# Antibody mutations against a UvrD-like helicase domain

The target is a UvrD-like helicase C-terminal domain-containing protein from Actinomycetes.

Target sequence: MRSSGIVPWDLAVTPTALTDATVQAVQRLQQRWSSGTVGVIAPEARIAGLRAALNSVPVLTATQFKGLEWDATVLVDPDGIAGEPRGWNGLYVALTRCTQELGQIRVV

Starting antibody Fv, numbered sequentially along each chain: VH: EVQLVESGGGLVQPGGSLRLSCAASGFDVDYALMHWVRQAPGKGLEWVASIYASGGTTSYADSVKGRFTISADTSKNTAYLQMNSLRAEDTAVYYCARYVFYSFIRGGALDYWGQGTLVTVSS VL: DIQMTQSPSSLSASVGDRVTITCRASQSINNVLAWYQQKPGKAPKLLIYSASNLRSGVPSRFSGSRSGTDFTLTISSLQPEDFATYYCQQLFDYPYTFGQGTKVEIK

Structure prediction before any mutation:
């Protein structure tokens, strides 16, 4: 597990604000980790929409993320991730091991 | 003031069908991970199914796969459990419950439950 | 599937007693375990999430702990309103299985 000393953050947004909030978070992370990797983990149903708005970073499901290492990771809609068969289980192990900055954007 | 209200339980013969409803208020069912949990008379709790409606993702216990279908209608803020090919062992109080994700380290739990609706399958 | 073995199945205790209930997971579930209280004729109520975190509004006499795959719910000084059945549930991997329950009765 890489440690940057940055405490994981949590942002709650409305459904209509989700994509814009994710874009803004990724932009801030790309500036902070300009020599590193930034990626997004989201439920399957949100992948296409997020990829359309975020063509500069990987956007993966929790299952697709397995075995990867990024400097910064944004979890989008973690309740949706938890509803997928392997979502939270595989994600928990990977995230405790592999990222320097971690945040989530919850839909409320 | 999160509230869940189940309805649609009743008496049904083996092989019959019922549809249970879970009407939600205080949150949007479309963006929540919803669960059904059942309890046979005098017995413990058994997880049945879950749905994340916005993602179209469902999971089922082996005991109900192929017979039960969980769904949601976002316009009515309601989750459903369609129960087909009912058996005597499906007799139970059926609860709907909401999952909440607390954090990356802590996972989640079922934080709000409805009052339950009784399904009796007479053999 | 992950089995949750809960013990004891029932116990009798007096008001003021310290009560301990255990759940054992058949494999690692990290700390992703919840404890619920259920009174007769009522729905379960969440007490503790993530093995040891007390839900807001739950009295401080309730506590939870983990040692490996062994999880413990403790009521430090049993009150009359605590006579109920208690369930653990793992939410680590589907299916999200429950323990068999522990009925706490007045002595």
């Amino acid at each position: 597990m890489r440690s940057s000393g940055i405490v994981p953050w949590d942002l709650a947004v409305t459904p209509t604000a989700l994509t814009d909030a994710t874009v803004q978070a990724v932009q801030r992370l790309q500036q902070r980790w300009s020599s590193g990797t930034v990626g997004v983990i989201a439920p399957e149903a949100r992948i296409a929409g997020l990829r359309a708005a975020l063509n500069s970073v990987p956007v993966l499901t929790a299952t697709q993320f397995k075995g990867l290492e990024w400097d910064a990771t944004v979890l989008v809609d973690p309740d949706g991730i938890a509803g997928e068969p392997r979502g939270w289980n595989g994600l928990y192990v990977a995230l405790t091991r592999c990222t320097q900055e971690l945040g989530q954007i919850r839909v409320v | 003031e999160v509230q869940l209200v189940e309805s649609g339980g009743g008496l049904v013969q083996p092989g019959g069908s019922l549809r249970l409803s879970c009407a939600a208020s205080g949150f949007d069912v479309d963006y929540a991970l919803m669960h059904w949990v059942r309890q046979a008379p005098g017995k413990g709790l058994e997880w049945v199914a879950s749905i994340y409606a916005s993602g179209g993702t469902t999971s089922y216990a082996d005991s109900v796969k192929g017979r039960f279908t969980i769904s949601a209608d976002t316009s009515k803020n309601t989750a459903y459990l369609q129960m087909n090919s009912l058996r005597a062992e499906d007799t139970a109080v059926y609860y709907c419950a909401r999952y909440v994700f607390y954090s990356f380290i802590r996972g989640g739990a079922l934080d709000y439950w409805g009052q339950g609706t009784l399904v009796t399958v007479s053999s | 599937d992950i089995q949750m073995t809960q013990s004891p199945s029932s116990l009798s205790a007096s008001v003021g007693d310290r009560v301990t209930i255990t759940c054992r997971a058949s494999q690692s579930i990290n700390n992703v375990l919840a404890w619920y209280q259920q009174k007769p004729g009522k729905a379960p109520k969440l007490l503790i999430y993530s093995a040891s975190n007390l839900r807001s509004g739950v009295p401080s006499r309730f506590s939870g702990s983990r040692s490996g795959t062994d999880f413990t719910l403790t009521i430090s000084s049993l009150q009359p309103e605590d006579f109920a059945t208690y369930y653990c549930q793992q939410l680590f991997d589907y299916p999200y299985t429950f323990g068999q329950g522990t009925k706490v009765e007045i002595k």

Every structure and binding outcome here is a computer prediction, not a measurement.

## Heavy L33M/R106K

Heavy Leu33 rests on target Ala82 and Gly83, while heavy Arg106 has no steady contact. Does the starting design, our first parent, tolerate two conservative mutations?

Predicted affinity is lower, and the model cannot place the antibody reliably. Methionine may fit that spot less well than branched leucine, though either mutation could be responsible.

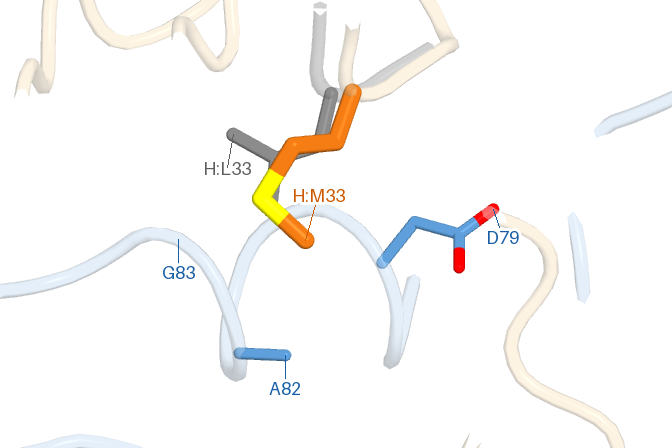
Heavy L33M near target Asp79, Ala82 and Gly83, with the old side chain gray, the new one orange and the target blue. Throughout, dashed lines are the polar contacts of just the one model drawn; the text follows the consensus of the predictions, so the two can differ.

## Light N30F/N31R

Light Asn30 touches target Tyr92, and light Asn31 has no lasting partner. What happens when both grow?

Predicted affinity is much higher, and this design becomes the parent. Light Phe30 covers target Tyr92 and Val93, while light Arg31 only grazes Tyr92. Heavy Phe104 leaves target Pro8 for Leu91 and Tyr92, and the heavy Ile105 backbone hydrogen-bonds to that tyrosine. Better burial of this hydrophobic helix face probably helps.

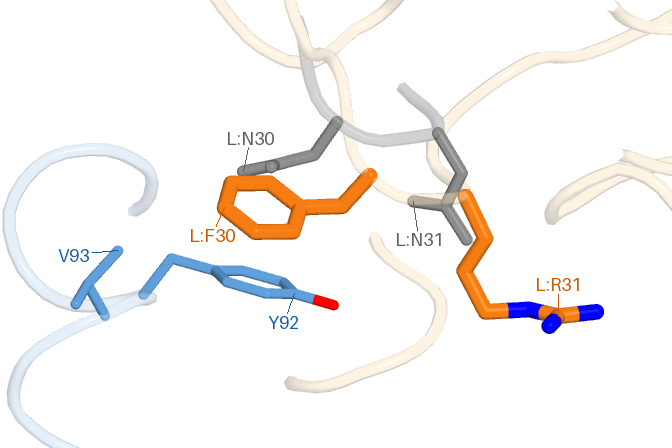
Light N30F/N31R beside target Tyr92 and Val93.

## Heavy Y102N, light R31F

Heavy Tyr102 makes a backbone hydrogen bond to target Gln104, and light Arg31 brushes target Tyr92. Is it worth giving up one ring and adding another?

The predicted effect is negative. Light Phe31 does pack on target Tyr92, but heavy Asn102 loses its bond, and heavy Phe104 retreats from target Trp88, Leu91 and Tyr92 to Pro8. The CDR-H3 loop seems to settle less favorably.

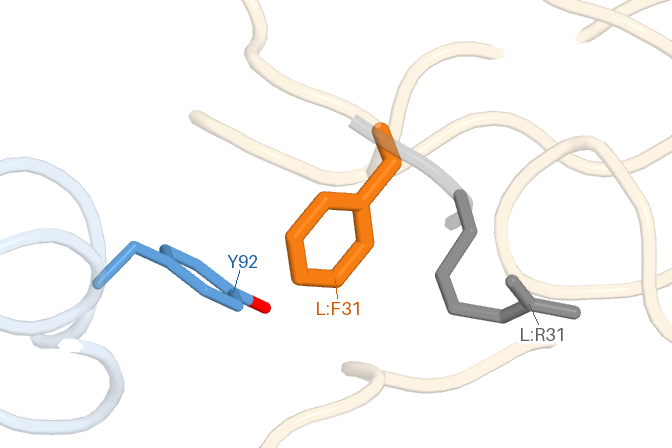
Light R31F next to target Tyr92.

## Heavy G55L/G108S

Heavy Gly55 scarcely reaches target Ala45, and heavy Gly108 holds no contact. What do side chains bring here?

They are expected to enhance affinity, and both are kept. Heavy Leu55 lies against target Pro43, Ala45 and Arg46, while heavy Ser108 stays unengaged. Elsewhere, heavy Ile105 trades its hydrogen bond for contact with target Pro8, and light Val32 moves from target Trp88 to Tyr92. The leucine's added nonpolar surface plausibly explains the gain.

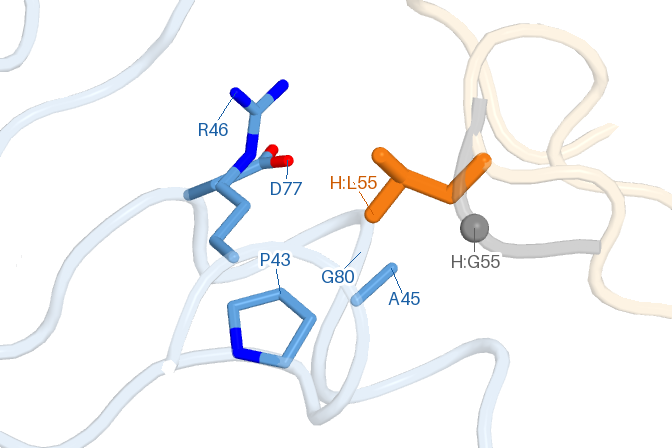
Heavy G55L among target Pro43, Ala45, Arg46, Asp77 and Gly80.

## Heavy Y52S/F104L

Heavy Tyr52 hydrogen-bonds to target Asp77 and packs on Asp79 and Gly80. Heavy Phe104 now touches target Tyr92, Leu95, Thr96 and Leu102. Can smaller residues do these jobs?

Predicted affinity is far lower, with no dependable binding arrangement. Serine keeps a hydroxyl but probably cannot reach the aspartate, and leucine offers less surface than phenylalanine.

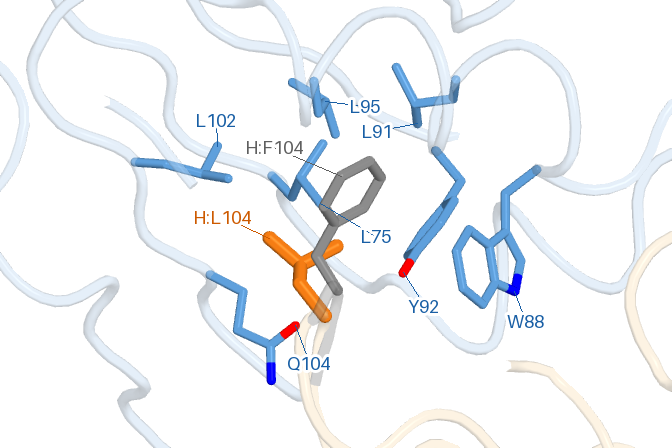
Heavy F104L with target Leu75, Trp88, Leu91, Tyr92, Leu95, Leu102 and Gln104.

## Heavy L33A, light F92Y

Heavy Leu33 covers target Ala82 and Gly83, and light Phe92 meets target Asn89 and Tyr92. What if we trim the first and give the second a hydroxyl?

The pair is expected to reduce affinity sharply, and the complex becomes uncertain. Alanine may leave a gap, or the hydroxyl may be buried without a partner.

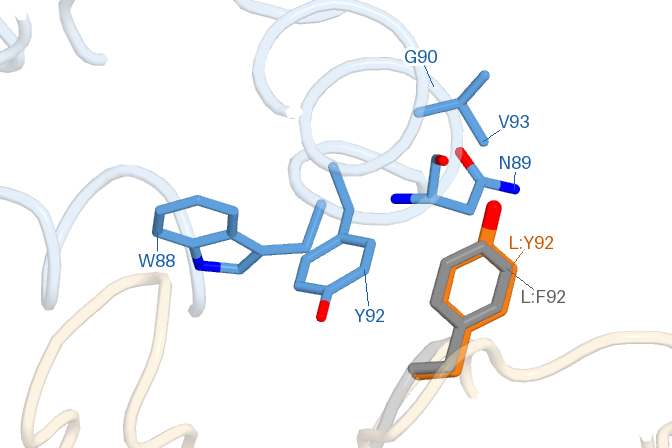
Light F92Y, overlaid on the parent's pose, near target Trp88, Asn89, Gly90, Tyr92 and Val93.

## Heavy T57N/Y99Q

Heavy Thr57 sits against target Gly83 and Glu84, and heavy Tyr99 against target Asp79 and Ala82. Would amides suit this partly acidic stretch?

The predicted effect is strongly negative, and no trustworthy pose emerges. Flexible glutamine probably cannot replace the ring's broad packing, although the asparagine may also cost something.

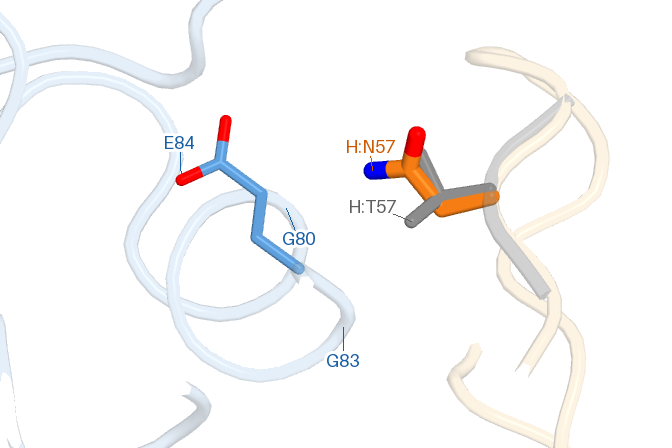
Heavy T57N beside target Gly80, Gly83 and Glu84.

## Heavy L33Y, light V32L

Heavy Leu33 still contacts target Ala82 and Gly83, and light Val32 leans on target Tyr92. Is more bulk welcome?

Predicted affinity is much lower, and the antibody's placement is unclear. Either larger residue could crowd an already close fit.

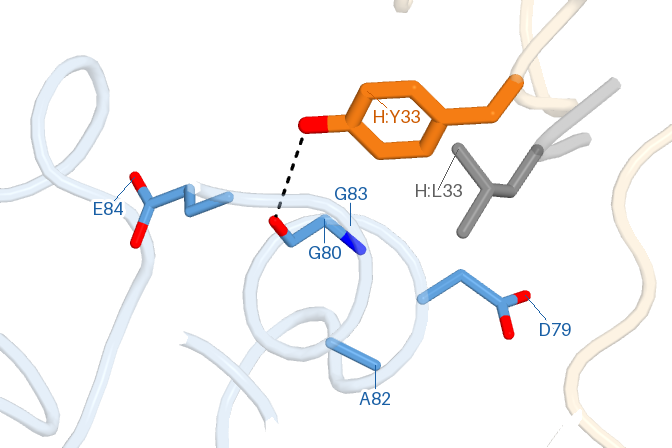
Heavy L33Y near target Asp79, Gly80, Ala82, Gly83 and Glu84.

## Heavy L55S/Y99F

Heavy Leu55 spans target Pro43, Ala45 and Arg46, while heavy Tyr99 touches target Asp79 and Ala82. What follows from moving a hydroxyl out of position 99 and into a shorter residue at 55?

These mutations are expected to reduce affinity. Heavy Ser55 only skims target Ala45, much as glycine did, and heavy Phe99 keeps target Ala82 but loses Asp79. Both the leucine's reach and the tyrosine's hydroxyl may matter.

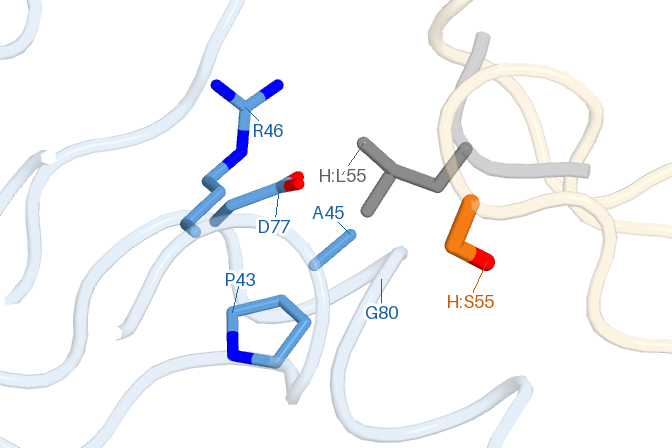
Heavy L55S with target Pro43, Ala45, Arg46, Asp77 and Gly80.

## Heavy I105F, light D93E

Heavy Ile105 touches target Pro8, and light Asp93 packs against and hydrogen-bonds to target Asn89. Does extra reach pay?

Predicted affinity is essentially unchanged, so the parent stays. Heavy Phe105 adds target Arg2, Thr96 and Leu102, while light Glu93 keeps the hydrogen bond but loses the packing. The changes may cancel, or the added contacts may be worth little.

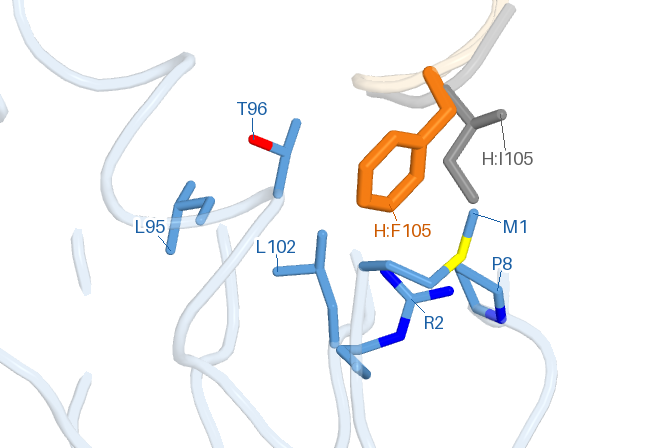
Heavy I105F among target Met1, Arg2, Pro8, Leu95, Thr96 and Leu102.

## Heavy L33F/F104S

Heavy Leu33 lies on target Ala82 and Gly83, and heavy Phe104 on target Tyr92, Leu95, Thr96 and Leu102. Can the ring move from position 104 to 33?

The predicted effect is severely negative, leaving no credible pose. Serine is poorly suited to a hydrophobic patch. Every replacement of heavy Leu33 has also come with an uncertain complex, suggesting a strict shape requirement, though none was tested alone.

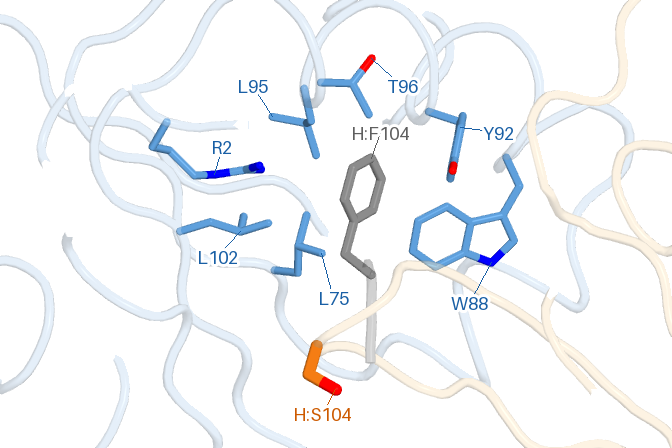
Heavy F104S, superimposed on the parent's pose, with target Arg2, Leu75, Trp88, Tyr92, Leu95, Thr96 and Leu102.

## Heavy F101L/F104L

Heavy Phe101 packs on target Pro78, Trp88 and Gln104, while heavy Phe104 occupies the patch around target Leu95. Is being hydrophobic enough?

Predicted affinity is lower. Heavy Leu101 loses target Gln104, and heavy Leu104 exchanges target Tyr92 and Thr96 for Leu75 and Gln104. New light-chain contacts with target Trp88 apparently cannot make up for the rings. Since a pose survives with heavy Leu104, Y52S probably drove much of the earlier collapse.

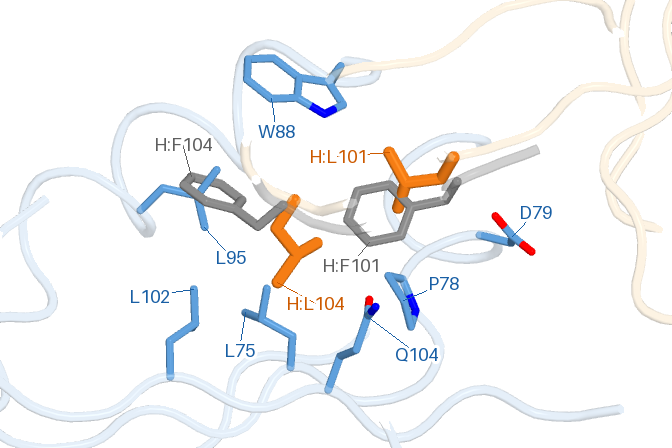
Heavy F101L/F104L near target Leu75, Pro78, Asp79, Trp88, Leu95, Leu102 and Gln104.

## Heavy D30S/D111A

Neither heavy Asp30 nor heavy Asp111 steadily touches the target. Can replacing them matter?

The predicted effect is positive, and this design becomes the parent. The new residues make no steady contact either, so contacts do not explain it. Less negative charge might ease the approach to target Asp77, Asp79 and Glu84.

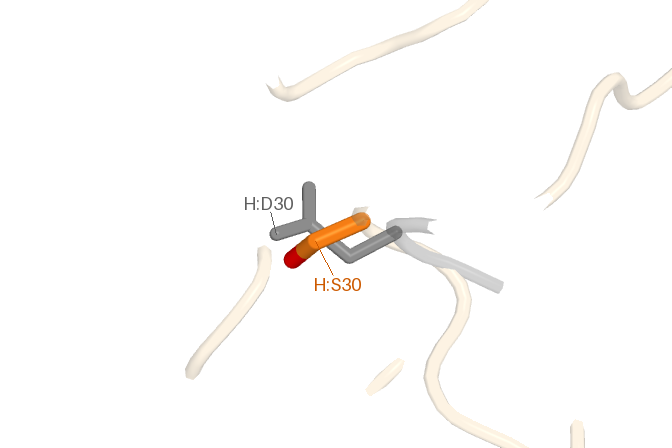
Heavy D30S, with no target residue near enough to draw.

## Heavy F104W, light Y96W

Heavy Phe104 contacts target Tyr92, Leu95, Thr96 and Leu102, and light Tyr96 hydrogen-bonds to the backbone of target Ala82. How does tryptophan fare in both places?

Predicted affinity is higher, and both mutations carry forward. Heavy Trp104 gives up target Thr96 but reaches Trp88, whereas light Trp96 loses the bond and hardly touches target Ala82. The larger ring at heavy 104 may fill the hydrophobic patch well enough to outweigh that loss.

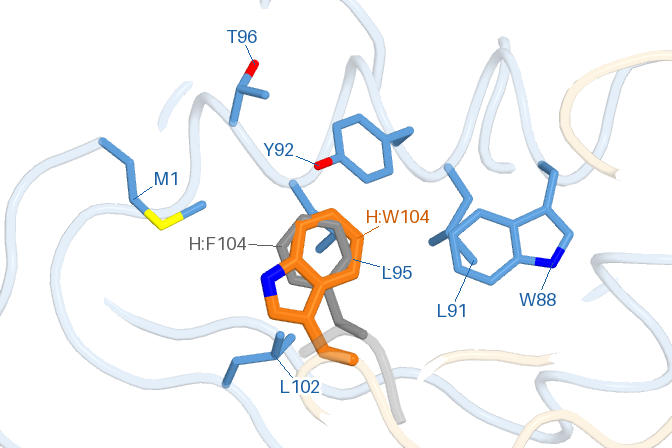
Heavy F104W with target Met1, Trp88, Leu91, Tyr92, Leu95, Thr96 and Leu102.

## Heavy Y31V/W104T

Heavy Tyr31 packs on target Pro15 and Val107, and heavy Trp104 on target Trp88, Tyr92, Leu95 and Leu102. Will compact, branched residues serve?

They are expected to reduce affinity. Heavy Val31 swaps target Pro15 for Val108, and heavy Thr104 retains only the two leucines. Losing the target's aromatic residues is a likely cost, consistent with the other small replacements at 104.

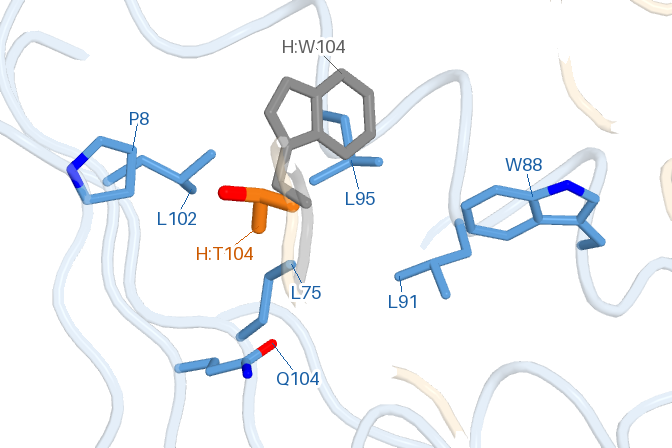
Heavy W104T near target Pro8, Leu75, Trp88, Leu91, Leu95, Leu102 and Gln104.

## Heavy Y31W, light F92S

Heavy Tyr31 rests on target Pro15 and Val107, and light Phe92 on target Asn89. What if one ring grows and the other goes?

Predicted affinity is far lower. Heavy Trp31 keeps both contacts and adds target Arg46, but light Ser92 only grazes target Trp88 and Asn89. The lost light-chain packing is the likelier cause, although the tryptophan could contribute.

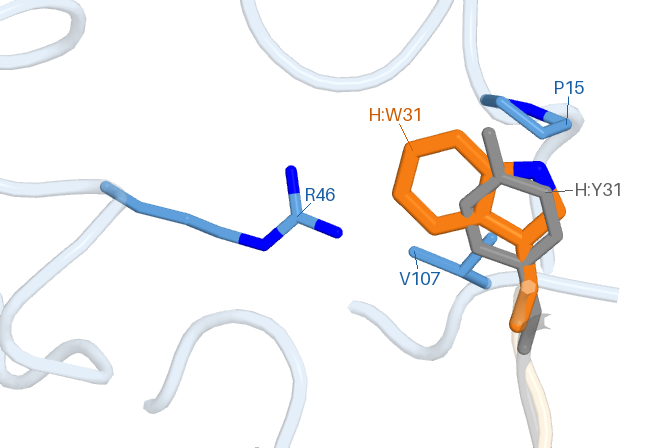
Heavy Y31W beside target Pro15, Arg46 and Val107.

## What does this target want from a binder?

The best design carries heavy D30S/G55L/F104W/G108S/D111A and light N30F/N31R/Y96W. Its modelled interface is confident, and its predicted affinity is much higher than the starting antibody's.

Final sequence: VH: EVQLVESGGGLVQPGGSLRLSCAASGFDVSYALMHWVRQAPGKGLEWVASIYASLGTTSYADSVKGRFTISADTSKNTAYLQMNSLRAEDTAVYYCARYVFYSWIRGSALAYWGQGTLVTVSS VL: DIQMTQSPSSLSASVGDRVTITCRASQSIFRVLAWYQQKPGKAPKLLIYSASNLRSGVPSRFSGSRSGTDFTLTISSLQPEDFATYYCQQLFDYPWTFGQGTKVEIK

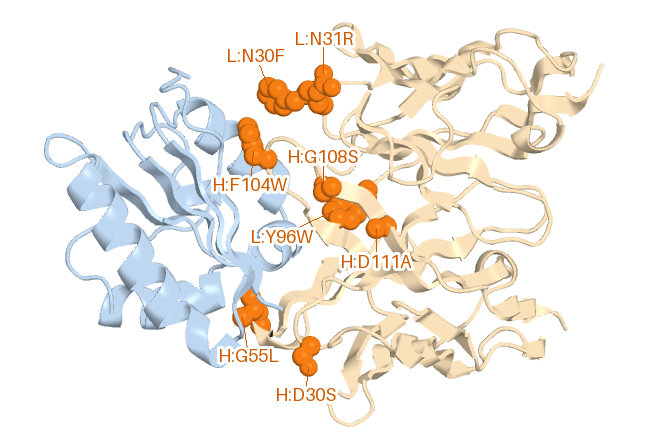
The final complex, with the target pale blue, the antibody pale orange and the mutated side chains as orange spheres.

The predictions favor aromatic cover for the target's hydrophobic face: tryptophan at heavy 104 against Trp88, Tyr92, Leu95 and Leu102, and phenylalanine at heavy 101 against Pro78 and Trp88. Phenylalanines at light 30 and 92 cover target Tyr92 and Asn89 respectively.

Around target residues 77 to 83, they favor tyrosines that both pack and hydrogen-bond, at heavy 52 and 99, with leucine at heavy 33. Toward the edges, heavy Leu55 suits target Pro43, Ala45 and Arg46, heavy Tyr31 suits target Pro15 and Val107, and heavy Tyr102 keeps the backbone bond to target Gln104.

They argue against shrinking the interface rings, replacing heavy Leu33 and, more tentatively, keeping aspartates that touch nothing. Because the mutations came in pairs, each single-position preference remains an inference.